# Antibody Fv design against a Parcubacteria DUF4258 domain-containing protein

Target sequence: MQKKNPLFPQKPALKWTMHVKGKMRFYGLSESRVKRVIAHPERAEAGIAPKTTAVMQPITKKGKITQEIWVMYQDKKTQRTIITAWRYPGKSPVRETIPIPGNIRDELQREGYLT

Starting Fv, with heavy chain (HC) and light chain (LC) each numbered sequentially: VH: QVQLVQSGAEVKKPGSSVKVSCKASGYDYSNSVVHWVRQAPGQGLEWIGYIDTDSGDAEYNQKFKDKATITADESTNTAYMELSSLRSEDTAVYYCARGLGGILYWGQGTLVTVSS VL: DIQMTQSPSTLSASVGDRVTITCSASSSISDVHWYQQKPGKAPKLLIYTTSYLASGVPARFSGSGSGTEFTLTISSLQPDDFATYYCHQLYSSPPTFGQGTKVEVK

All structures and binding effects here are computed predictions that only experiments could confirm.

## 1. LC Asp31

The first candidate had tyrosine in place of LC Asp31, a CDR-L1 residue that formed a salt bridge with target Lys23 and sat near the like-charged Glu107. Much weaker binding was computed, and the starting design remained the running best. No reliable pose emerged. Losing the salt bridge and adding a bulky ring probably outweighed any relief from repulsion.

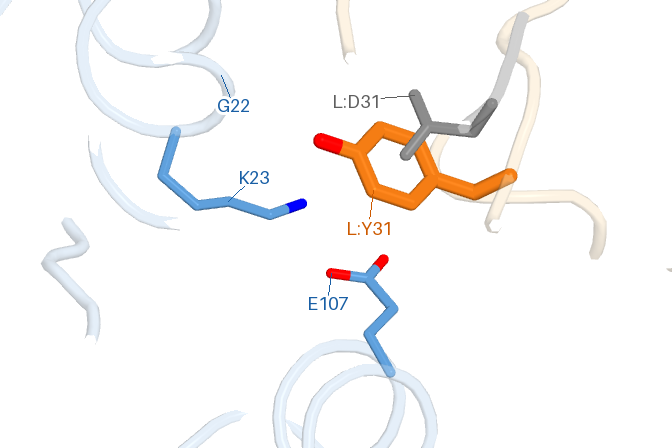
Tyrosine in place of LC Asp31 near target Gly22, Lys23 and Glu107, with the old side chain gray, the new one orange and target residues blue. Here and below, any dashes link polar atoms that lie close in one sampled model; the text counts only contacts that most of the models share.

## 2. HC Glu59

Proline went in place of HC Glu59, the CDR-H2 salt-bridge partner of target Arg25. Against the running best, this was predicted to leave a poorer binder, and it was dropped. Proline made no lasting target contact. The missing charge pair was the likely cause, though proline could also have strained the backbone.

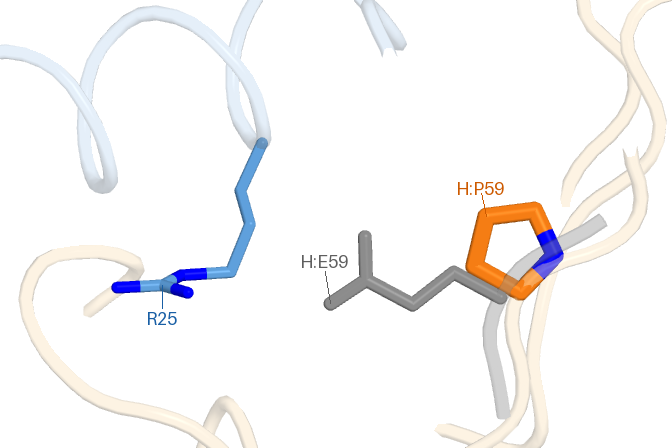
Proline in place of HC Glu59, with target Arg25.

## 3. LC Tyr52

Asparagine was examined in place of LC Tyr52, which lay against target Asn103 from CDR-L2 and hydrogen-bonded to Asp106. Predicted binding was diminished, so tyrosine stayed. Asparagine kept no consistent hold on the target. It can form hydrogen bonds, but presumably lacked the ring's reach and packing surface.

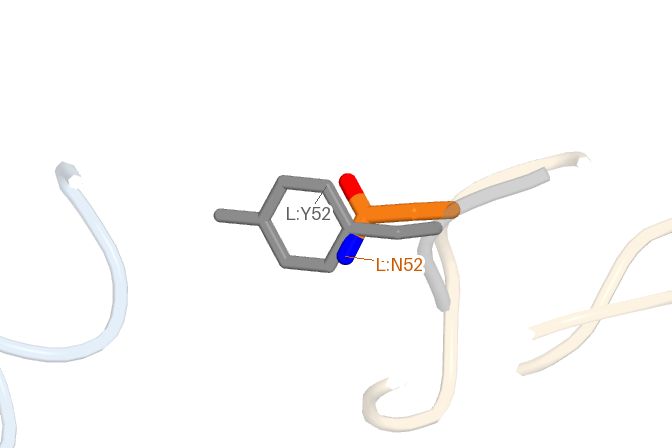
Asparagine in place of LC Tyr52, with the old binder laid onto the new pose.

## 4. LC Tyr48, Tyr52 and Leu90

This candidate combined isoleucine in place of LC Tyr48 with glutamine in place of both LC Tyr52 and LC Leu90. Framework Tyr48 had rested on target Phe26 and Asn103, while Tyr52 met Asn103 and Asp106. Leu90, in CDR-L3, packed against target Arg25 and Phe26 and hydrogen-bonded to Arg25 through its backbone.

The predicted effect was far weaker binding, and nothing was kept. The complex could not be modelled with confidence. Stripping aromatic and nonpolar surface from around target Phe26 and Asn103 was a plausible cause, but the edits' shares could not be separated.

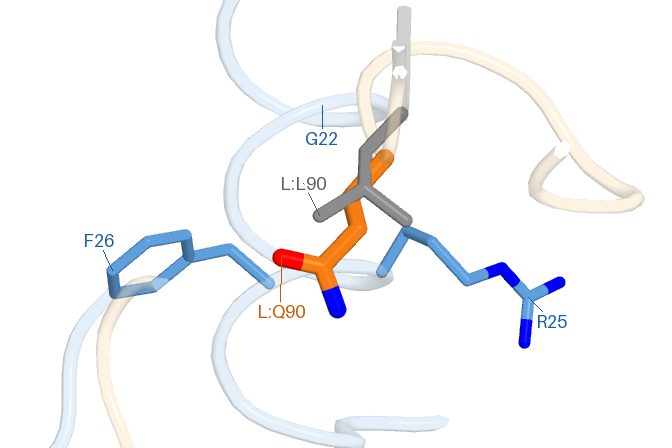
Glutamine in place of LC Leu90, with target Gly22, Arg25 and Phe26.

## 5. HC Ser55, LC Asp31 and LC Ser92

The edits were arginine in place of HC Ser55, tyrosine in place of LC Asp31 and glycine in place of LC Ser92. Ser55 had grazed target Arg33 and Arg36, Asp31 paired with Lys23, and Ser92 brushed Met18 and Arg25.

The variant's predicted binding fell far below the running best, and it was discarded. Its pose was uncertain. The tyrosine alone had done similar damage in candidate 1, so little could be learned about the other edits, although an arginine beside target arginines might have added repulsion.

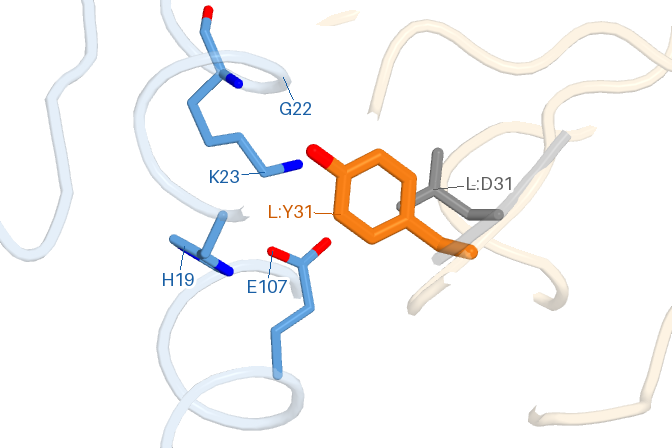
Tyrosine in place of LC Asp31, with target His19, Gly22, Lys23 and Glu107.

## 6. HC Val33, Ser55 and Gly102

Lysine went in place of HC Val33, glycine in place of HC Ser55 and serine in place of HC Gly102. Val33, in CDR-H1, had packed against target Gly28, and Ser55 lay at the fringe of Arg33 and Arg36. Gly102, in CDR-H3, shared a backbone-to-backbone hydrogen bond with target Phe26.

Together these yielded a much looser predicted binder and were not retained. No dependable pose was found. Lysine may have been too long and too positive for this basic surface, or serine may have disturbed a backbone shape that glycine allowed.

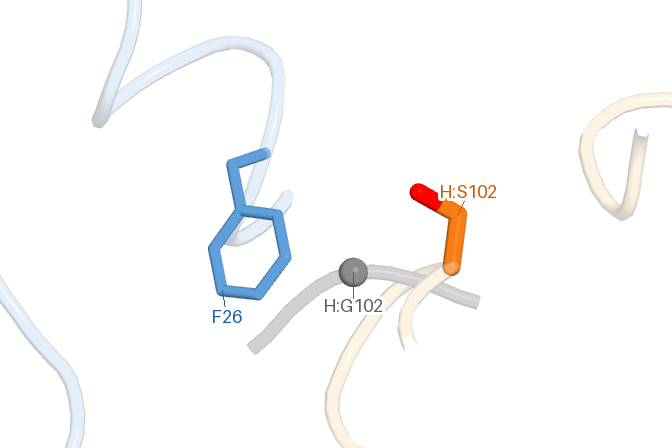
Serine in place of HC Gly102, with target Phe26.

## 7. LC Tyr48

Lysine alone went in place of LC Tyr48, whose ring met target Phe26 and Asn103. Weaker binding was computed, and the running best stood. Lysine found no stable partner, and the pose shifted. LC Asp31 lost its salt bridge to target Lys23, while LC Thr49 and Tyr52 lost their contacts with Asn103. The ring therefore seemed to help seat the light chain in a way a flexible, charged side chain could not.

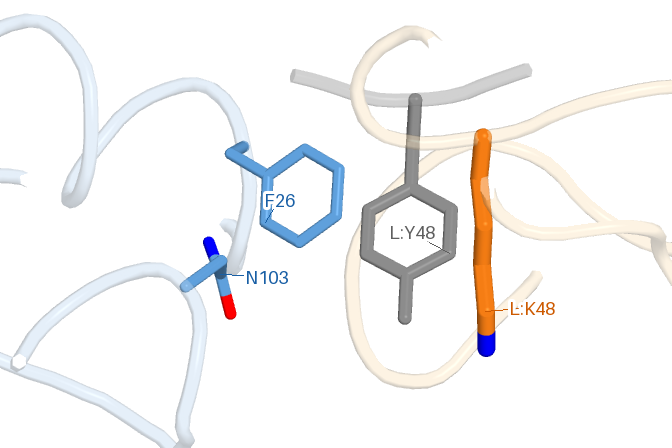
Lysine in place of LC Tyr48, with target Phe26 and Asn103.

## 8. HC Asn31, HC Ser32 and LC Ser93

This candidate had leucine in place of HC Asn31, glycine in place of HC Ser32 and threonine in place of LC Ser93. Asn31 had lain against target Arg87, Ser32 hydrogen-bonded to it, and Ser93 only skimmed Arg25.

The set was predicted to leave a far poorer binder than the running best and was set aside. No trustworthy pose resulted. Removing polar side chains beside target Arg87 may have mattered, but no edit was tested alone.

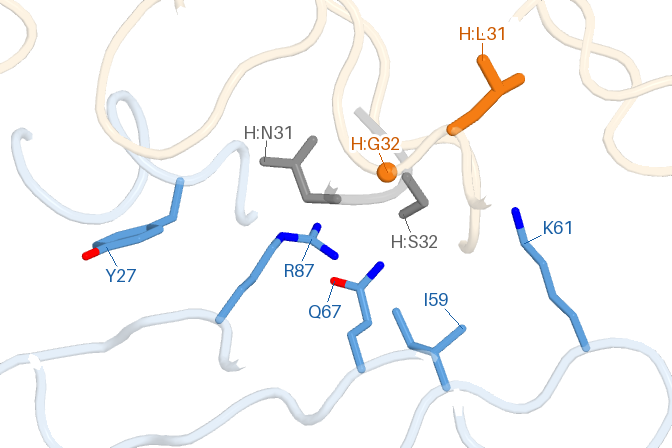
Leucine in place of HC Asn31 and glycine in place of HC Ser32, laid onto the earlier design's pose, with target Tyr27, Ile59, Lys61, Gln67 and Arg87.

## 9. HC Leu100, HC Leu104 and LC Ser30

Serine in place of HC Leu100, glutamine in place of HC Leu104 and aspartate in place of LC Ser30 were examined together. Leu100, in CDR-H3, had packed against target Arg87 and Pro89. Leu104 had no regular contact, and Ser30, in CDR-L1, grazed target His19.

Predicted binding was enhanced, and all three edits entered the running best. HC Ser100 only brushed target Tyr27 and Arg87, HC Gln104 made no steady contact, and LC Asp30 lightly touched His19 and Lys23. Elsewhere, HC Tyr29 gained packing against target Thr66 and HC Asp57 a hydrogen bond to Ser32. LC Asp31 gained a salt bridge to target Arg110 and no longer sat close to Glu107. The benefit may have come from these indirect adjustments and from extra negative charge near Lys23.

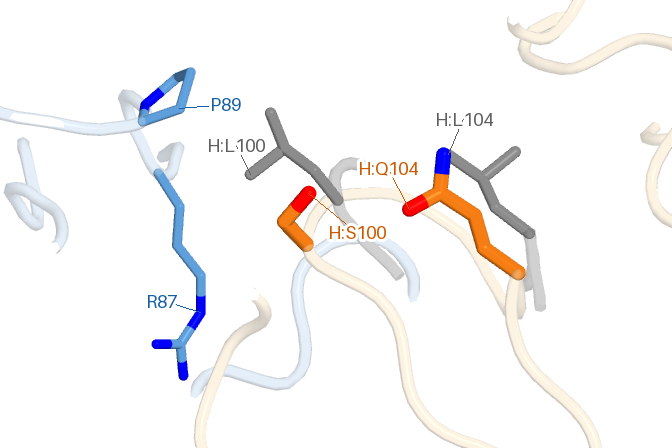
Serine in place of HC Leu100 and glutamine in place of HC Leu104, with target Arg87 and Pro89.

## 10. HC Gly101, LC Leu90 and LC Tyr91

The edits were alanine in place of HC Gly101, isoleucine in place of LC Leu90 and tryptophan in place of LC Tyr91. Gly101 had brushed target Phe26 and Tyr27. Leu90 packed against target Arg25 and Phe26, Tyr91 against Met18 and His19, and both made backbone hydrogen bonds to Arg25.

The expected effect was much weaker binding, so none was carried forward. The pose could not be established. Although the substitutions were conservative, altered branching or a larger ring might have displaced the CDR-L3 backbone from target Arg25.

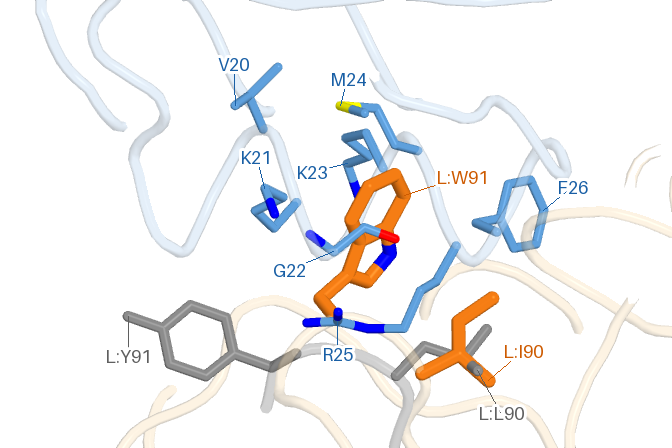
Tryptophan in place of LC Tyr91 and isoleucine in place of LC Leu90, laid onto the earlier design's pose, with target Val20 through Phe26.

## 11. HC Tyr29, LC Tyr48 and LC Ser93

Lysine went in place of HC Tyr29, phenylalanine in place of LC Tyr48 and aspartate in place of LC Ser93. Tyr29, in CDR-H1, had rested on target Thr66, Tyr48 met Phe26 and Asn103, and Ser93 skimmed Arg25.

The variant's predicted binding roughly paralleled the running best, which was retained. HC Lys29 grazed target Arg33, LC Asp93 still skimmed Arg25, and LC Phe48 kept the packing against Phe26. In a shifted pose, HC Ser30 gained contacts with target Ile59 and Arg87, while HC Asp57 lost those with target Ser30 and Ser32. Gains and losses may have cancelled. Taken with candidate 7, this suggested that the ring at LC 48 mattered more than its hydroxyl.

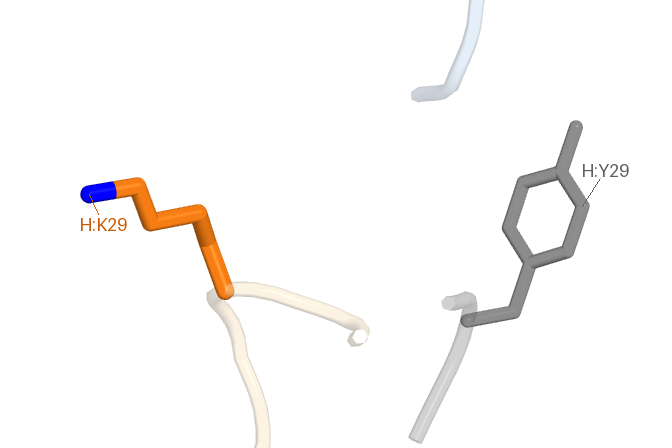
Lysine in place of HC Tyr29, with the old binder laid onto the new pose.

## 12. HC Ala58

Threonine went in place of HC Ala58, a CDR-H2 residue with no persistent target contact. This yielded a much tighter predicted binder, which became the running best.

Threonine did not engage the target either, but the pose moved. HC Ser30 gained packing against target Ile59 and a backbone hydrogen bond to Arg87, and HC Asn31 settled against Gly28. HC Tyr29 left target Thr66, HC Asp54 lost its salt bridge to Arg33, and HC Asp57 lost its hydrogen bond to target Ser30. These exchanges did not explain so large a gain. The branched side chain may have acted by steadying CDR-H2.

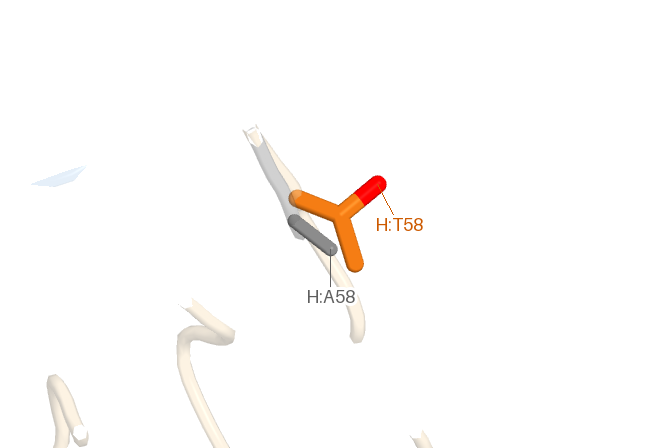
Threonine in place of HC Ala58, with the old binder laid onto the new pose.

## 13. HC Tyr29, Asp54 and Gly101

This candidate had serine in place of HC Tyr29, glutamate in place of HC Asp54 and lysine in place of HC Gly101. By then Tyr29 had no steady partner, Asp54 formed a salt bridge with target Arg36, and Gly101 brushed Phe26.

Tighter binding was computed, and all three edits were carried forward. HC Ser29 made a backbone hydrogen bond to target Arg33, HC Glu54 preserved the Arg36 salt bridge, and HC Lys101 still only brushed Phe26. A smaller residue at HC 29 may have let the loop approach Arg33, though its contribution was not isolated.

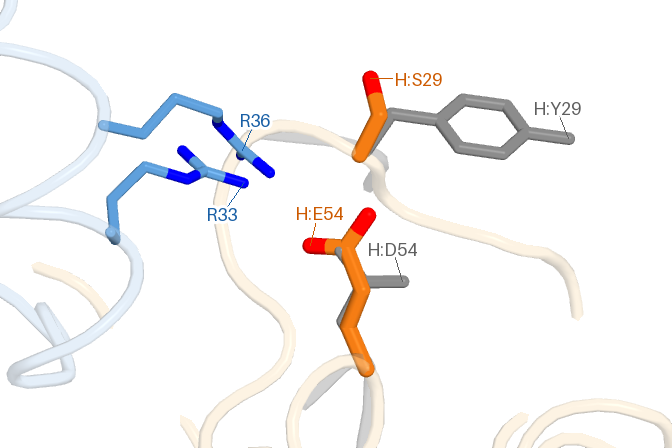
Glutamate in place of HC Asp54 and serine in place of HC Tyr29, with target Arg33 and Arg36.

## 14. HC Ser29, Val33 and Ser100

Tryptophan went in place of HC Ser29, serine in place of HC Val33 and valine in place of HC Ser100. Ser29 had bonded to target Arg33 through its backbone, Val33 packed against Gly28, and Ser100 lightly touched Phe26, Tyr27 and Arg87.

Against the running best, these edits were predicted to leave a far poorer binder, and they were dropped. HC Trp29 merely grazed target Lys61, HC Ser33 still met Gly28, and HC Val100 brushed Tyr27 and Arg87. HC Ser30 lost target Ile59 and Arg87, and HC Asp57 lost its bond to the backbone of target Ser32. New contacts from HC Tyr50 and Asp52 to the target's Gly28–Ser30 loop apparently did not compensate. The bulky tryptophan may have unseated CDR-H1, but the other edits could also have contributed.

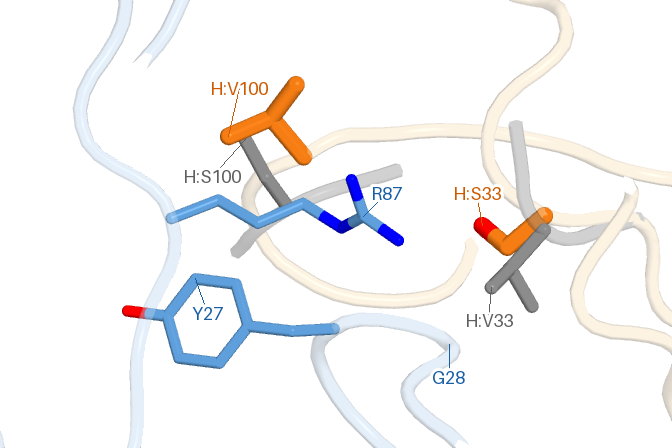
Valine in place of HC Ser100 and serine in place of HC Val33, with the old binder laid onto the new pose and target Tyr27, Gly28 and Arg87 drawn.

## 15. HC Ser30

Alanine was examined in place of HC Ser30, which packed against target Ile59 and made backbone hydrogen bonds to Arg33 and Arg87. Predicted binding was essentially unaffected, and serine stayed. Alanine kept the Ile59 packing and the Arg87 bond, though not the Arg33 bond. The hydroxyl thus appeared dispensable.

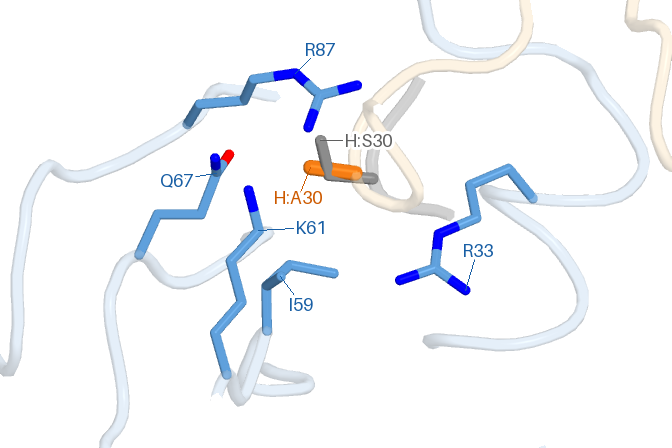
Alanine in place of HC Ser30, with target Arg33, Ile59, Lys61, Gln67 and Arg87.

## Final design

Candidate 13 was the overall best, with a confidently modelled interface and much stronger predicted binding than the start. It carried HC Ser29, Glu54, Thr58, Ser100, Lys101 and Gln104, plus LC Asp30.

Final sequence: VH: QVQLVQSGAEVKKPGSSVKVSCKASGYDSSNSVVHWVRQAPGQGLEWIGYIDTESGDTEYNQKFKDKATITADESTNTAYMELSSLRSEDTAVYYCARGSKGIQYWGQGTLVTVSS VL: DIQMTQSPSTLSASVGDRVTITCSASSSIDDVHWYQQKPGKAPKLLIYTTSYLASGVPARFSGSGSGTEFTLTISSLQPDDFATYYCHQLYSSPPTFGQGTKVEVK

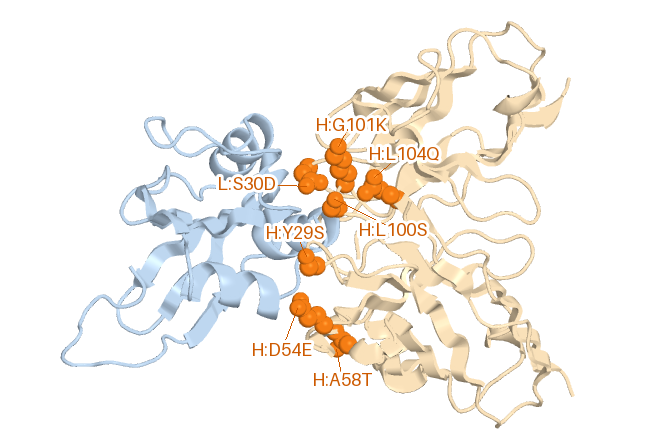
The final complex, with the target pale blue, the binder pale orange and side chains that differ from the start as orange spheres.

## What the predictions favor

The interface centered on target Arg25 and Phe26. The predictions favored an acid at HC 59 for Arg25, with LC Leu90 and Tyr91 supplying packing and backbone hydrogen bonds. Phe26 was enclosed by LC His33, LC Leu90 and an aromatic ring at LC 48, and bonded to the backbone of HC Gly102.

Acids also suited the flanks. In the final model, HC Glu54 paired with target Arg36, and HC Asp52 and Asp57 hydrogen-bonded along target Ser30–Ser32. LC Asp30 had taken over the Lys23 salt bridge, although it and LC Asp31 lay near the like-charged target Glu107.

Small residues at HC 29 and 30 appeared to suit backbone bonding to target Arg33 and Arg87, while HC Asn31 and Val33 covered Gly28. Threonine was favored at HC 58 despite making no steady contact.

As single edits, the predictions disfavored tyrosine at LC 31, proline at HC 59, lysine at LC 48 and asparagine at LC 52. Tryptophan at HC 29 and changes to HC Val33, HC Gly102, LC Leu90 or LC Tyr91 also warranted caution, though these were tested only in combinations.